An exposed β-strand surface poses a mixed chemical problem: a binder has to cover nonpolar side chains, pair with backbone groups that would otherwise face water, and accommodate the charges nearby. This site on a TonB family protein had all three, with leucines and valines on its strands, a glutamate beside them and proline-rich loop segments alongside.

Target sequence: MPIAAPIAPAITNAPAVKVATPPSDGVAAPITPPDFSAGQLNNPGPAYPYKSRKAHEQGVVLLKVLVSTDGRAKTLQIQESSGFGRLDREAMKTVRKWRFVPASQAGKPREAWVLVPVTFSLG

Starting minibinder, 91 residues: SEEDLRFLYNVFNELLLLHQQYEGILSPEDIRRLEELIDEGLANGEEFIKLDMSLSEEEKEENREAFLAIRRRQAAIKERMKAVIRRGLRQ

Predicted starting complex, target first:
């Protein structure tokens, strides 16, 4: 099948997350990053737009996402276009609906940015 | 590969987070050093994507060392950023 599954970004093996520990001297506690690829989230990859497949459009959309403390995409920006507006729009539409594990600091959720690559490849 | 892309952007997202975490804490000079490392990490990811999208699967194997070099640079950036933070926290 020529659908290379439009793939949620490949961020599943983040380095060991630093445990949020109580700060005591004005130094911020370590913060753990947002996570969008954990299996329990079930974030679907984008559908490959039909016209993009027919035109053989491929690329990676880099999205910059501000993840809210409740695990939603509060702000979503294109950091770098795939070069094709149709792919860019599909990636935005899909990732806007994703659920995230929020960043965490000292046991509390925190807003944080995450860069999400969304790949469209025909194989 | 997708595993390689995951690695590169996992490292980048940790860098971005560390910058956010320490922006109000480290000196402006140390923050600028972190920002330079972030720029390098983003450029490495972009270089990887450009190379990966420009080559056939057969050509990717012929160019395996270029992909590995990018991965090694990305791993080194992570360690360099940690070192900047550790030194900056001692000031």
């Amino acid at each position: 099948m020529p659908i290379a599954a439009p793939i949620a970004p490949a961020i599943t093996n983040a380095p060991a997350v630093k445990v949020a520990t109580p700060p005591s001297d004005g130094v911020a506690a370590p913060i753990t990053p947002p996570d969008f690829s954990a299996g329990q989230l079930n974030n679907p990859g984008p559908a490959y737009p039909y016209k993009s497949r027919k035109a053989h459009e491929q690329g990676v959309v880099l999205l910059k996402v501000l993840v809210s403390t409740d695990g939603r995409a509060k702000t979503l920006q294109i950091q770098e276009s795939s070069g094709f507006g149709r792919l860019d729009r599909e990636a935005m539409k899909t990732v806007r609906k994703w659920r995230f594990v929020p960043a965490s600091q000292a046991g509390k959720p925190r807003e944080a940015w995450v860069l999400v690559p969304v790949t469209f490849s025909l194989g | 590969s997708e595993e390689d892309l995951r690695f590169l952007y996992n490292v980048f997202n940790e860098l971005l987070l560390l910058h956010q975490q320490y922006e109000g804490i480290l000196s402006p000079e140390d923050i600028r050093r972190l920002e330079e490392l972030i720029d390098e990490g983003l450029a490495n990811g972009e270089e990887f994507i450009k190379l990966d999208m420009s080559l056939s699967e057969e050509e990717k194997e012929e160019n395996r060392e270029a992909f590995l070099a990018i991965r090694r640079r990305q791993a080194a950036i992570k360690e360099r950023m940690k070192a900047v933070i550790r030194r900056g926290l001692r000031q």

All structures and binding effects here came from computation, not experiment.

In the starting model, helix 1 of the binder made most of the contacts. Its Tyr9, Phe12 and Asn13 gathered around target Leu115, while its Asn13, Gln20 and Gln21 hydrogen-bonded to the target backbone. Helix 2 lay against target Gly59, Val60, Leu62 and Glu80. Each mutant was made from the best design so far, called the reference, and compared with it. Replacements always refer to the binder.

The replacement p.Glu2Met was predicted to be harmless, with no real gain. Glu2, at the start of helix 1, had no steady partner, whereas methionine reached target Ile7 and Thr119. The binder shifted, however, and its Glu46 left target Glu80, so one contact may simply have been traded for another.

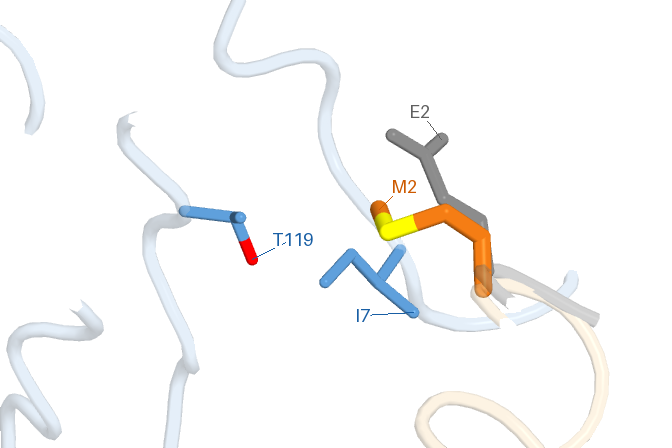
The p.Glu2Met site, with the old side chain in gray, the new one in orange and target Ile7 and Thr119 in blue. Throughout, dashed lines are the polar contacts of just the one model drawn; a bond that most other predictions lack is treated as absent in the text.

At the same position, p.Glu2Phe was predicted to be harmful. The binder could no longer be placed reliably on the target. Glutamate had no lasting contact to lose, so perhaps a rigid ring was harder to accommodate than flexible methionine.

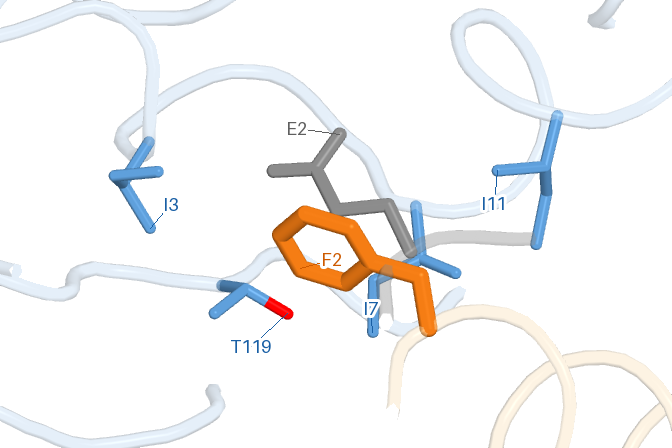
The p.Glu2Phe site with target Ile3, Ile7, Ile11 and Thr119.

One turn along, p.Arg6Val was predicted to be neutral. Valine met target Phe36, where arginine had held nothing steadily. In the shifted pose, binder Tyr22 gained a hydrogen bond to the backbone of target Ala28, but binder Gln20 let go of target Glu111 and Ala112, and binder Leu17 of target Thr32. The gains and losses plausibly cancelled.

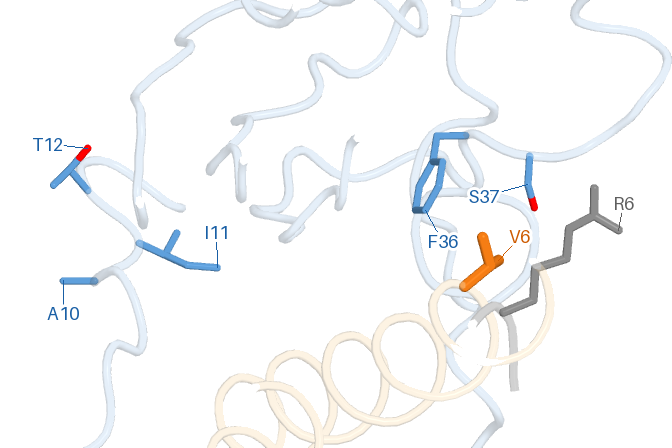
The p.Arg6Val site with target Ile11, Phe36 and Ser37.

The mutant p.Tyr22Leu was predicted to be harmful. Tyr22, late in helix 1, had only grazed target Val27 and Ala28, yet with leucine no dependable pose emerged. Such faint contacts did not explain the result.

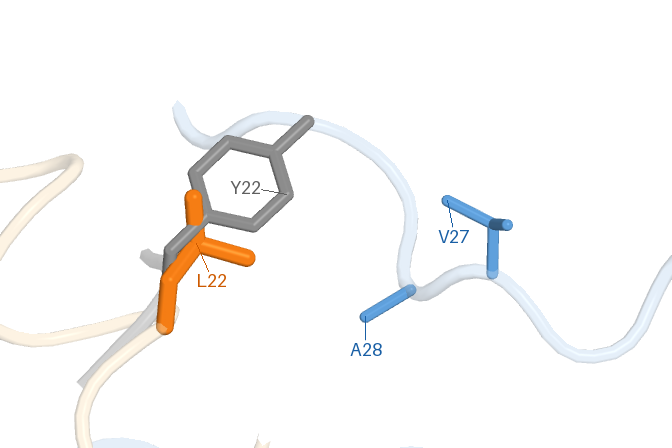
Target Val27 and Ala28 beside p.Tyr22Leu.

On helix 2, p.Ile49Tyr was predicted to be harmful. Isoleucine had rested on target Val60 and Leu62, and tyrosine left the binder's placement uncertain. A long ring with a polar tip probably fitted this aliphatic patch poorly.

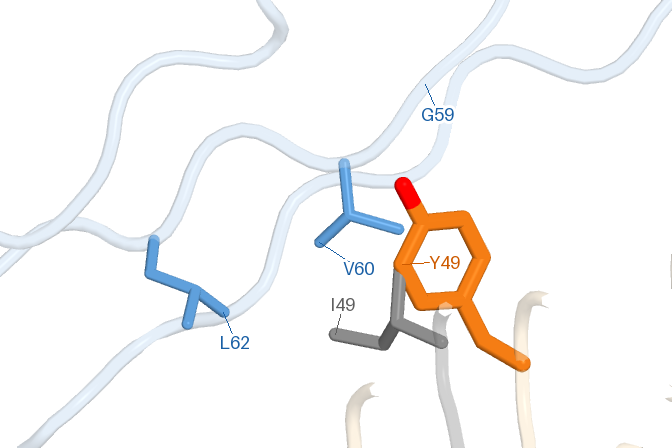
The p.Ile49Tyr site with target Gly59, Val60 and Leu62.

Back on helix 1, p.Glu14Leu was predicted to be harmful. Glu14 had no persistent target partner, so lost contacts could not explain why the leucine mutant failed to settle into a credible complex.

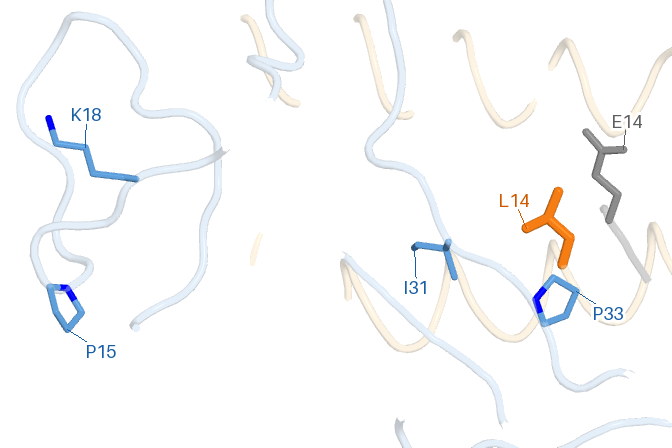
Target Pro15, Lys18, Ile31 and Pro33 around p.Glu14Leu.

The replacement p.Asn13His was predicted to be harmless, although in a different pose. Asparagine had lain against target Val114 and Leu115 and hydrogen-bonded to the Leu115 backbone. Histidine instead touched target Ile78 and bonded to target Asp88, so the tie was no evidence that it could do asparagine's job.

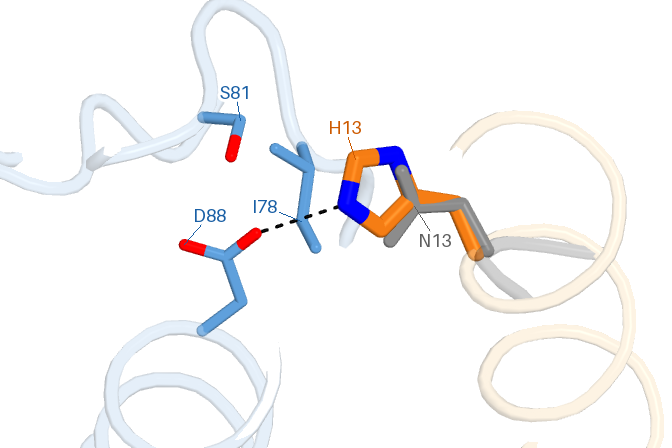
The p.Asn13His site with target Ile78, Ser81 and Asp88, the old binder superposed on the new pose.

The mutant p.Gln20Trp was predicted to be harmful. Gln20, on helix 1, had hydrogen-bonded to the backbone of target Glu111 and leaned on target Ala112. Tryptophan gave no trustworthy pose, suggesting that a bulky indole could not stand in for the slim amide. The starting design was still the reference.

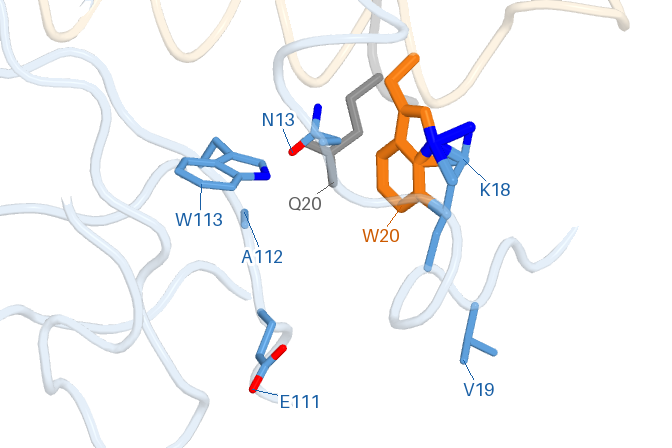
The p.Gln20Trp site with target Glu111, Ala112 and Trp113.

The replacement p.Tyr9Ile was predicted to be very helpful, and this mutant became the reference. Tyrosine had spanned target Leu62, Leu115 and Pro117, and isoleucine kept only the latter two. Further along, binder Gln20 gained target Ile31 and Arg110, while binder Leu17 lost target Thr32. A compact aliphatic side chain may have let the whole helix seat better against the strand.

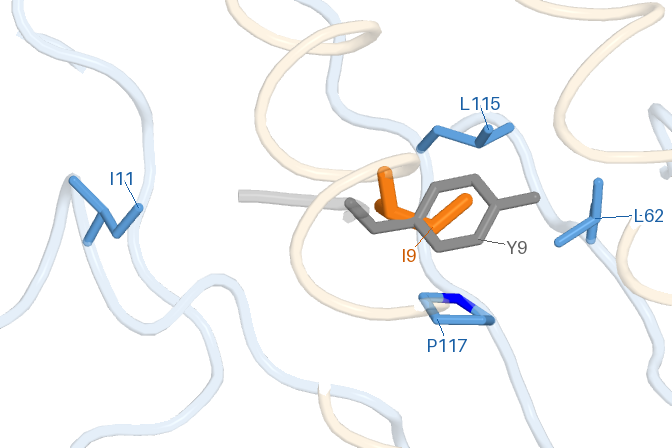
Target Ile11, Leu62, Leu115 and Pro117 around p.Tyr9Ile.

Added to that, p.Glu46Leu was predicted to be helpful and was carried forward. Glu46, on helix 2, had held its negative charge close to that of target Glu80. Leucine still lay against Glu80, and relief of the repulsion probably outweighed the loss of contact between binder Met53 and target Gly59.

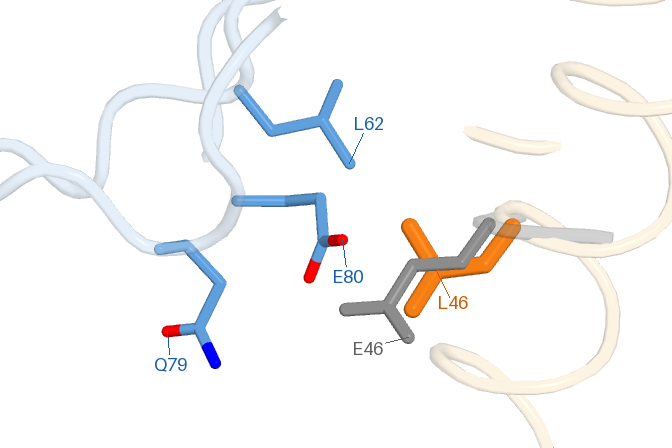
The p.Glu46Leu site with target Leu62, Gln79 and Glu80.

Against this new reference, p.Leu46Arg was predicted to be harmless but no better. Arginine kept the contact with target Glu80 and added a salt bridge. Surface ion pairs often barely repay the cost of shedding water and ordering a long side chain, which may have applied here. Leucine stayed.

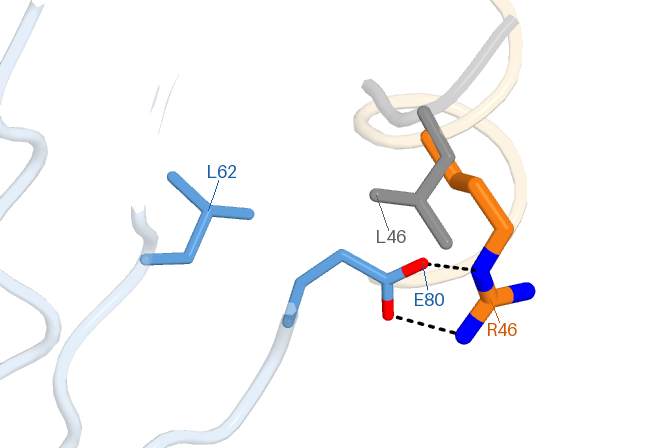
Target Leu62 and Glu80 beside p.Leu46Arg.

Next door, p.Gly45Ile was predicted to be neutral and was not kept. Isoleucine reached target Leu62 from a position that had made no stable contact. Binder Met53 regained target Gly59, but binder Gln20 lost target Arg110, possibly offsetting the extra nonpolar cover.

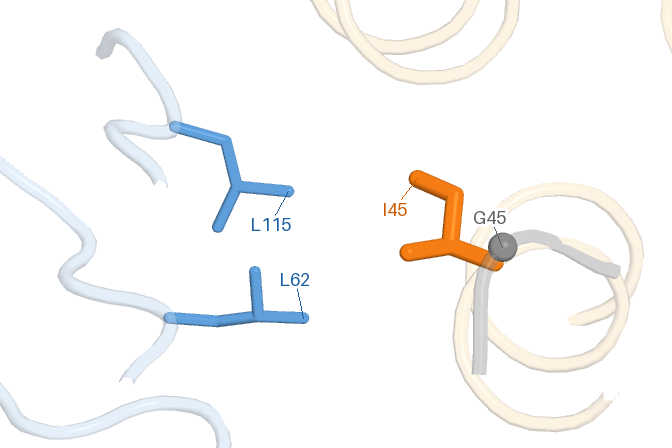
The p.Gly45Ile site with target Leu62 and Leu115.

The helix 1 mutant p.Phe12Val was predicted to be harmless, leaving the reference unchanged. Valine touched target Leu115 just as phenylalanine had, so the ring seemed dispensable. Around it, binder Leu5 met target Val60, binder Leu16 moved from target Trp113 to Leu115, and target Leu62 passed from binder Ile49 to binder Ile9.

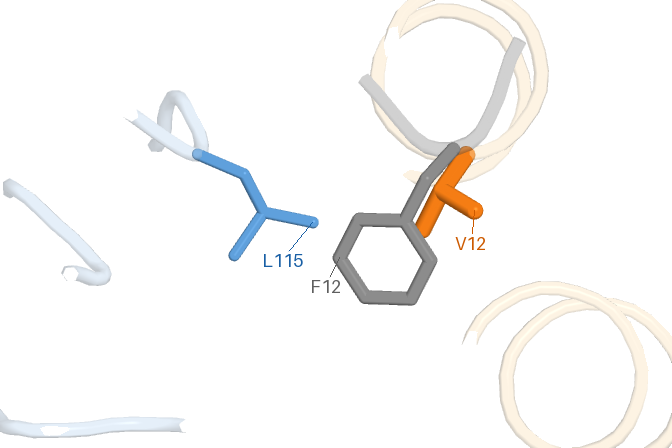
Target Leu115 beside p.Phe12Val.

The replacement p.Gln20Tyr was predicted to be severely harmful. Tyrosine preserved both the contact with target Ile31 and a hydrogen bond to the target Glu111 backbone, but gave up target Arg110 and Ala112. Binder Ile25 also came away from target Ala28. Together with the tryptophan mutant, this suggested that the position needed glutamine's narrow, flexible shape, and that a hydrogen bond alone was not enough.

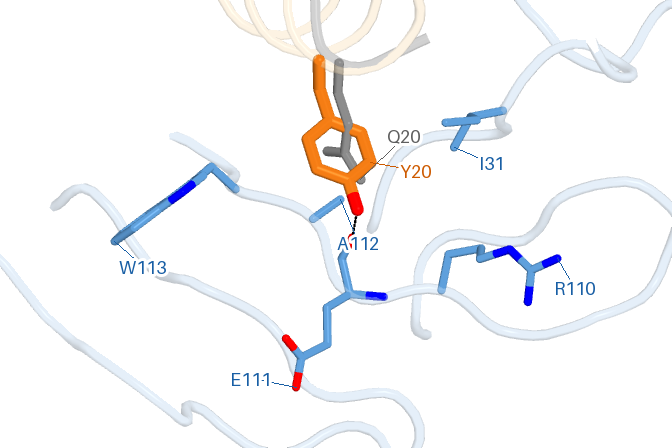
The p.Gln20Tyr site with target Ile31, Arg110, Glu111 and Ala112.

A turn earlier on that helix, p.Leu17Ala was predicted to be helpful and entered the reference. Alanine touched target Ile31 and Pro33, as leucine had, but the pose shifted and binder Met53 returned to target Gly59. A methyl group apparently sufficed against this loop, and leucine may have propped the binder in a less favorable position.

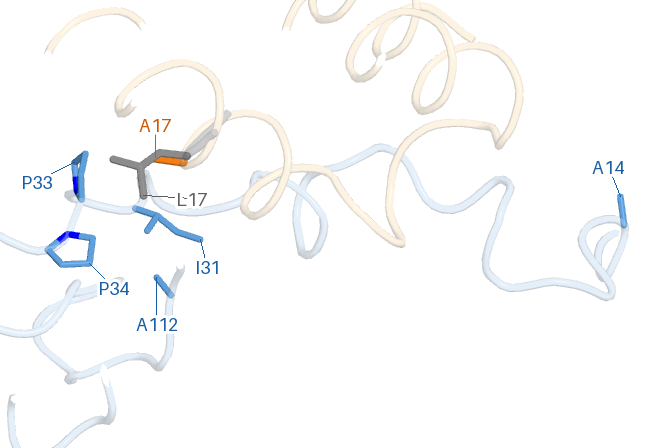
Target Ile31, Pro33, Pro34 and Ala112 around p.Leu17Ala.

The mutant p.Ile49Val was predicted to be harmless, without displacing the reference. One carbon shorter, valine held target Val60 but no longer reached target Leu62. This position thus accepted a small trim, whereas tyrosine had fared badly in the starting design.

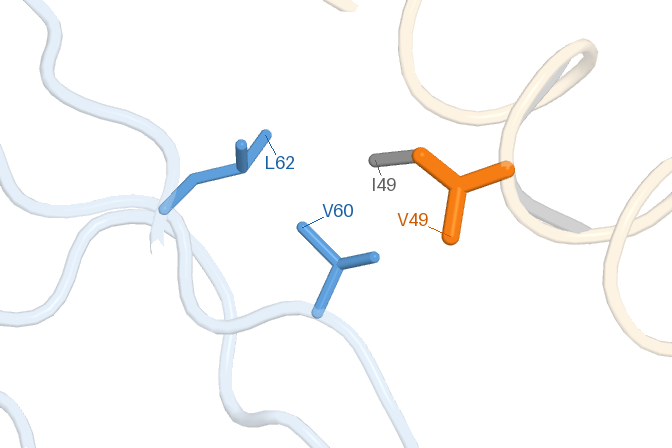
The p.Ile49Val site with target Val60 and Leu62.

The replacement p.Leu46Lys was predicted to be neutral. Like arginine, lysine kept leucine's contact with target Glu80 and formed a salt bridge to it. Since neither cation outdid leucine, the earlier gain here most likely came from removing the negative charge.

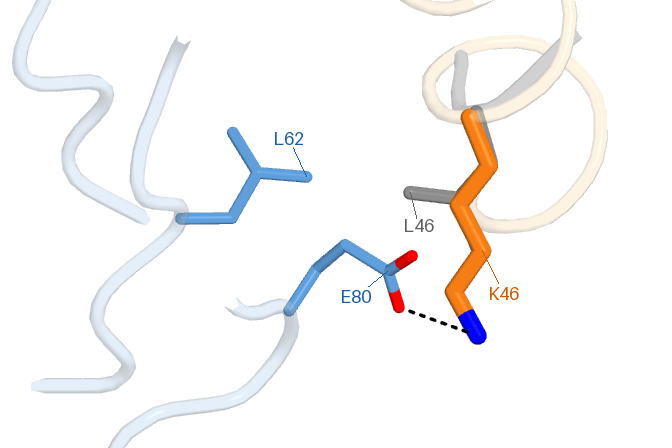
Target Leu62 and Glu80 beside p.Leu46Lys.

The best design overall was p.Tyr9Ile + p.Leu17Ala + p.Glu46Leu. It was predicted to be far better than the start, and its interface was modelled with confidence.

Final sequence: SEEDLRFLINVFNELLALHQQYEGILSPEDIRRLEELIDEGLANGLEFIKLDMSLSEEEKEENREAFLAIRRRQAAIKERMKAVIRRGLRQ

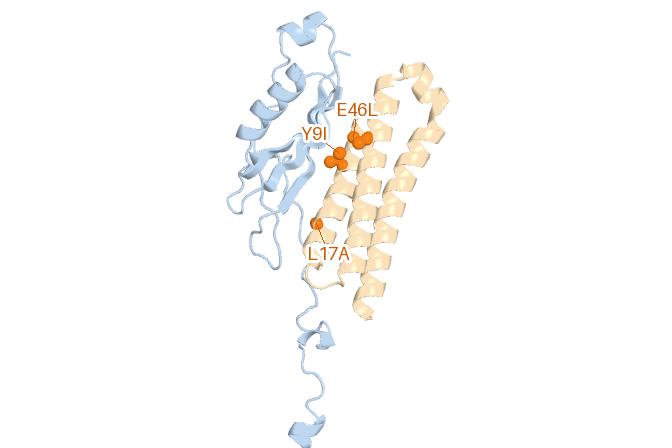
The whole final complex, with the target in pale blue, the binder in pale orange and the side chains that differ from the start as orange spheres.

For this target, the predictions favored compact nonpolar side chains on binder helix 1: isoleucine at position 9 against target Leu115 and Pro117, and alanine at 17 against target Ile31 and Pro33. Either phenylalanine or valine served at 12, and binder Leu16 covered target Trp113. Binder amides at 13, 20 and 21 supplied hydrogen bonds to the backbone of target Leu115, Glu111 and Ala28, respectively. On helix 2, the predictions favored isoleucine or valine at 49 over target Val60, and leucine, arginine or lysine at 46 opposite target Glu80. They argued against an acid at binder position 46, large aromatic rings at 2, 9, 20 and 49, and leucine at 14, 17 or 22. Extra contacts alone did not ensure a better design, and the favored replacements were those that removed bulk or a like charge.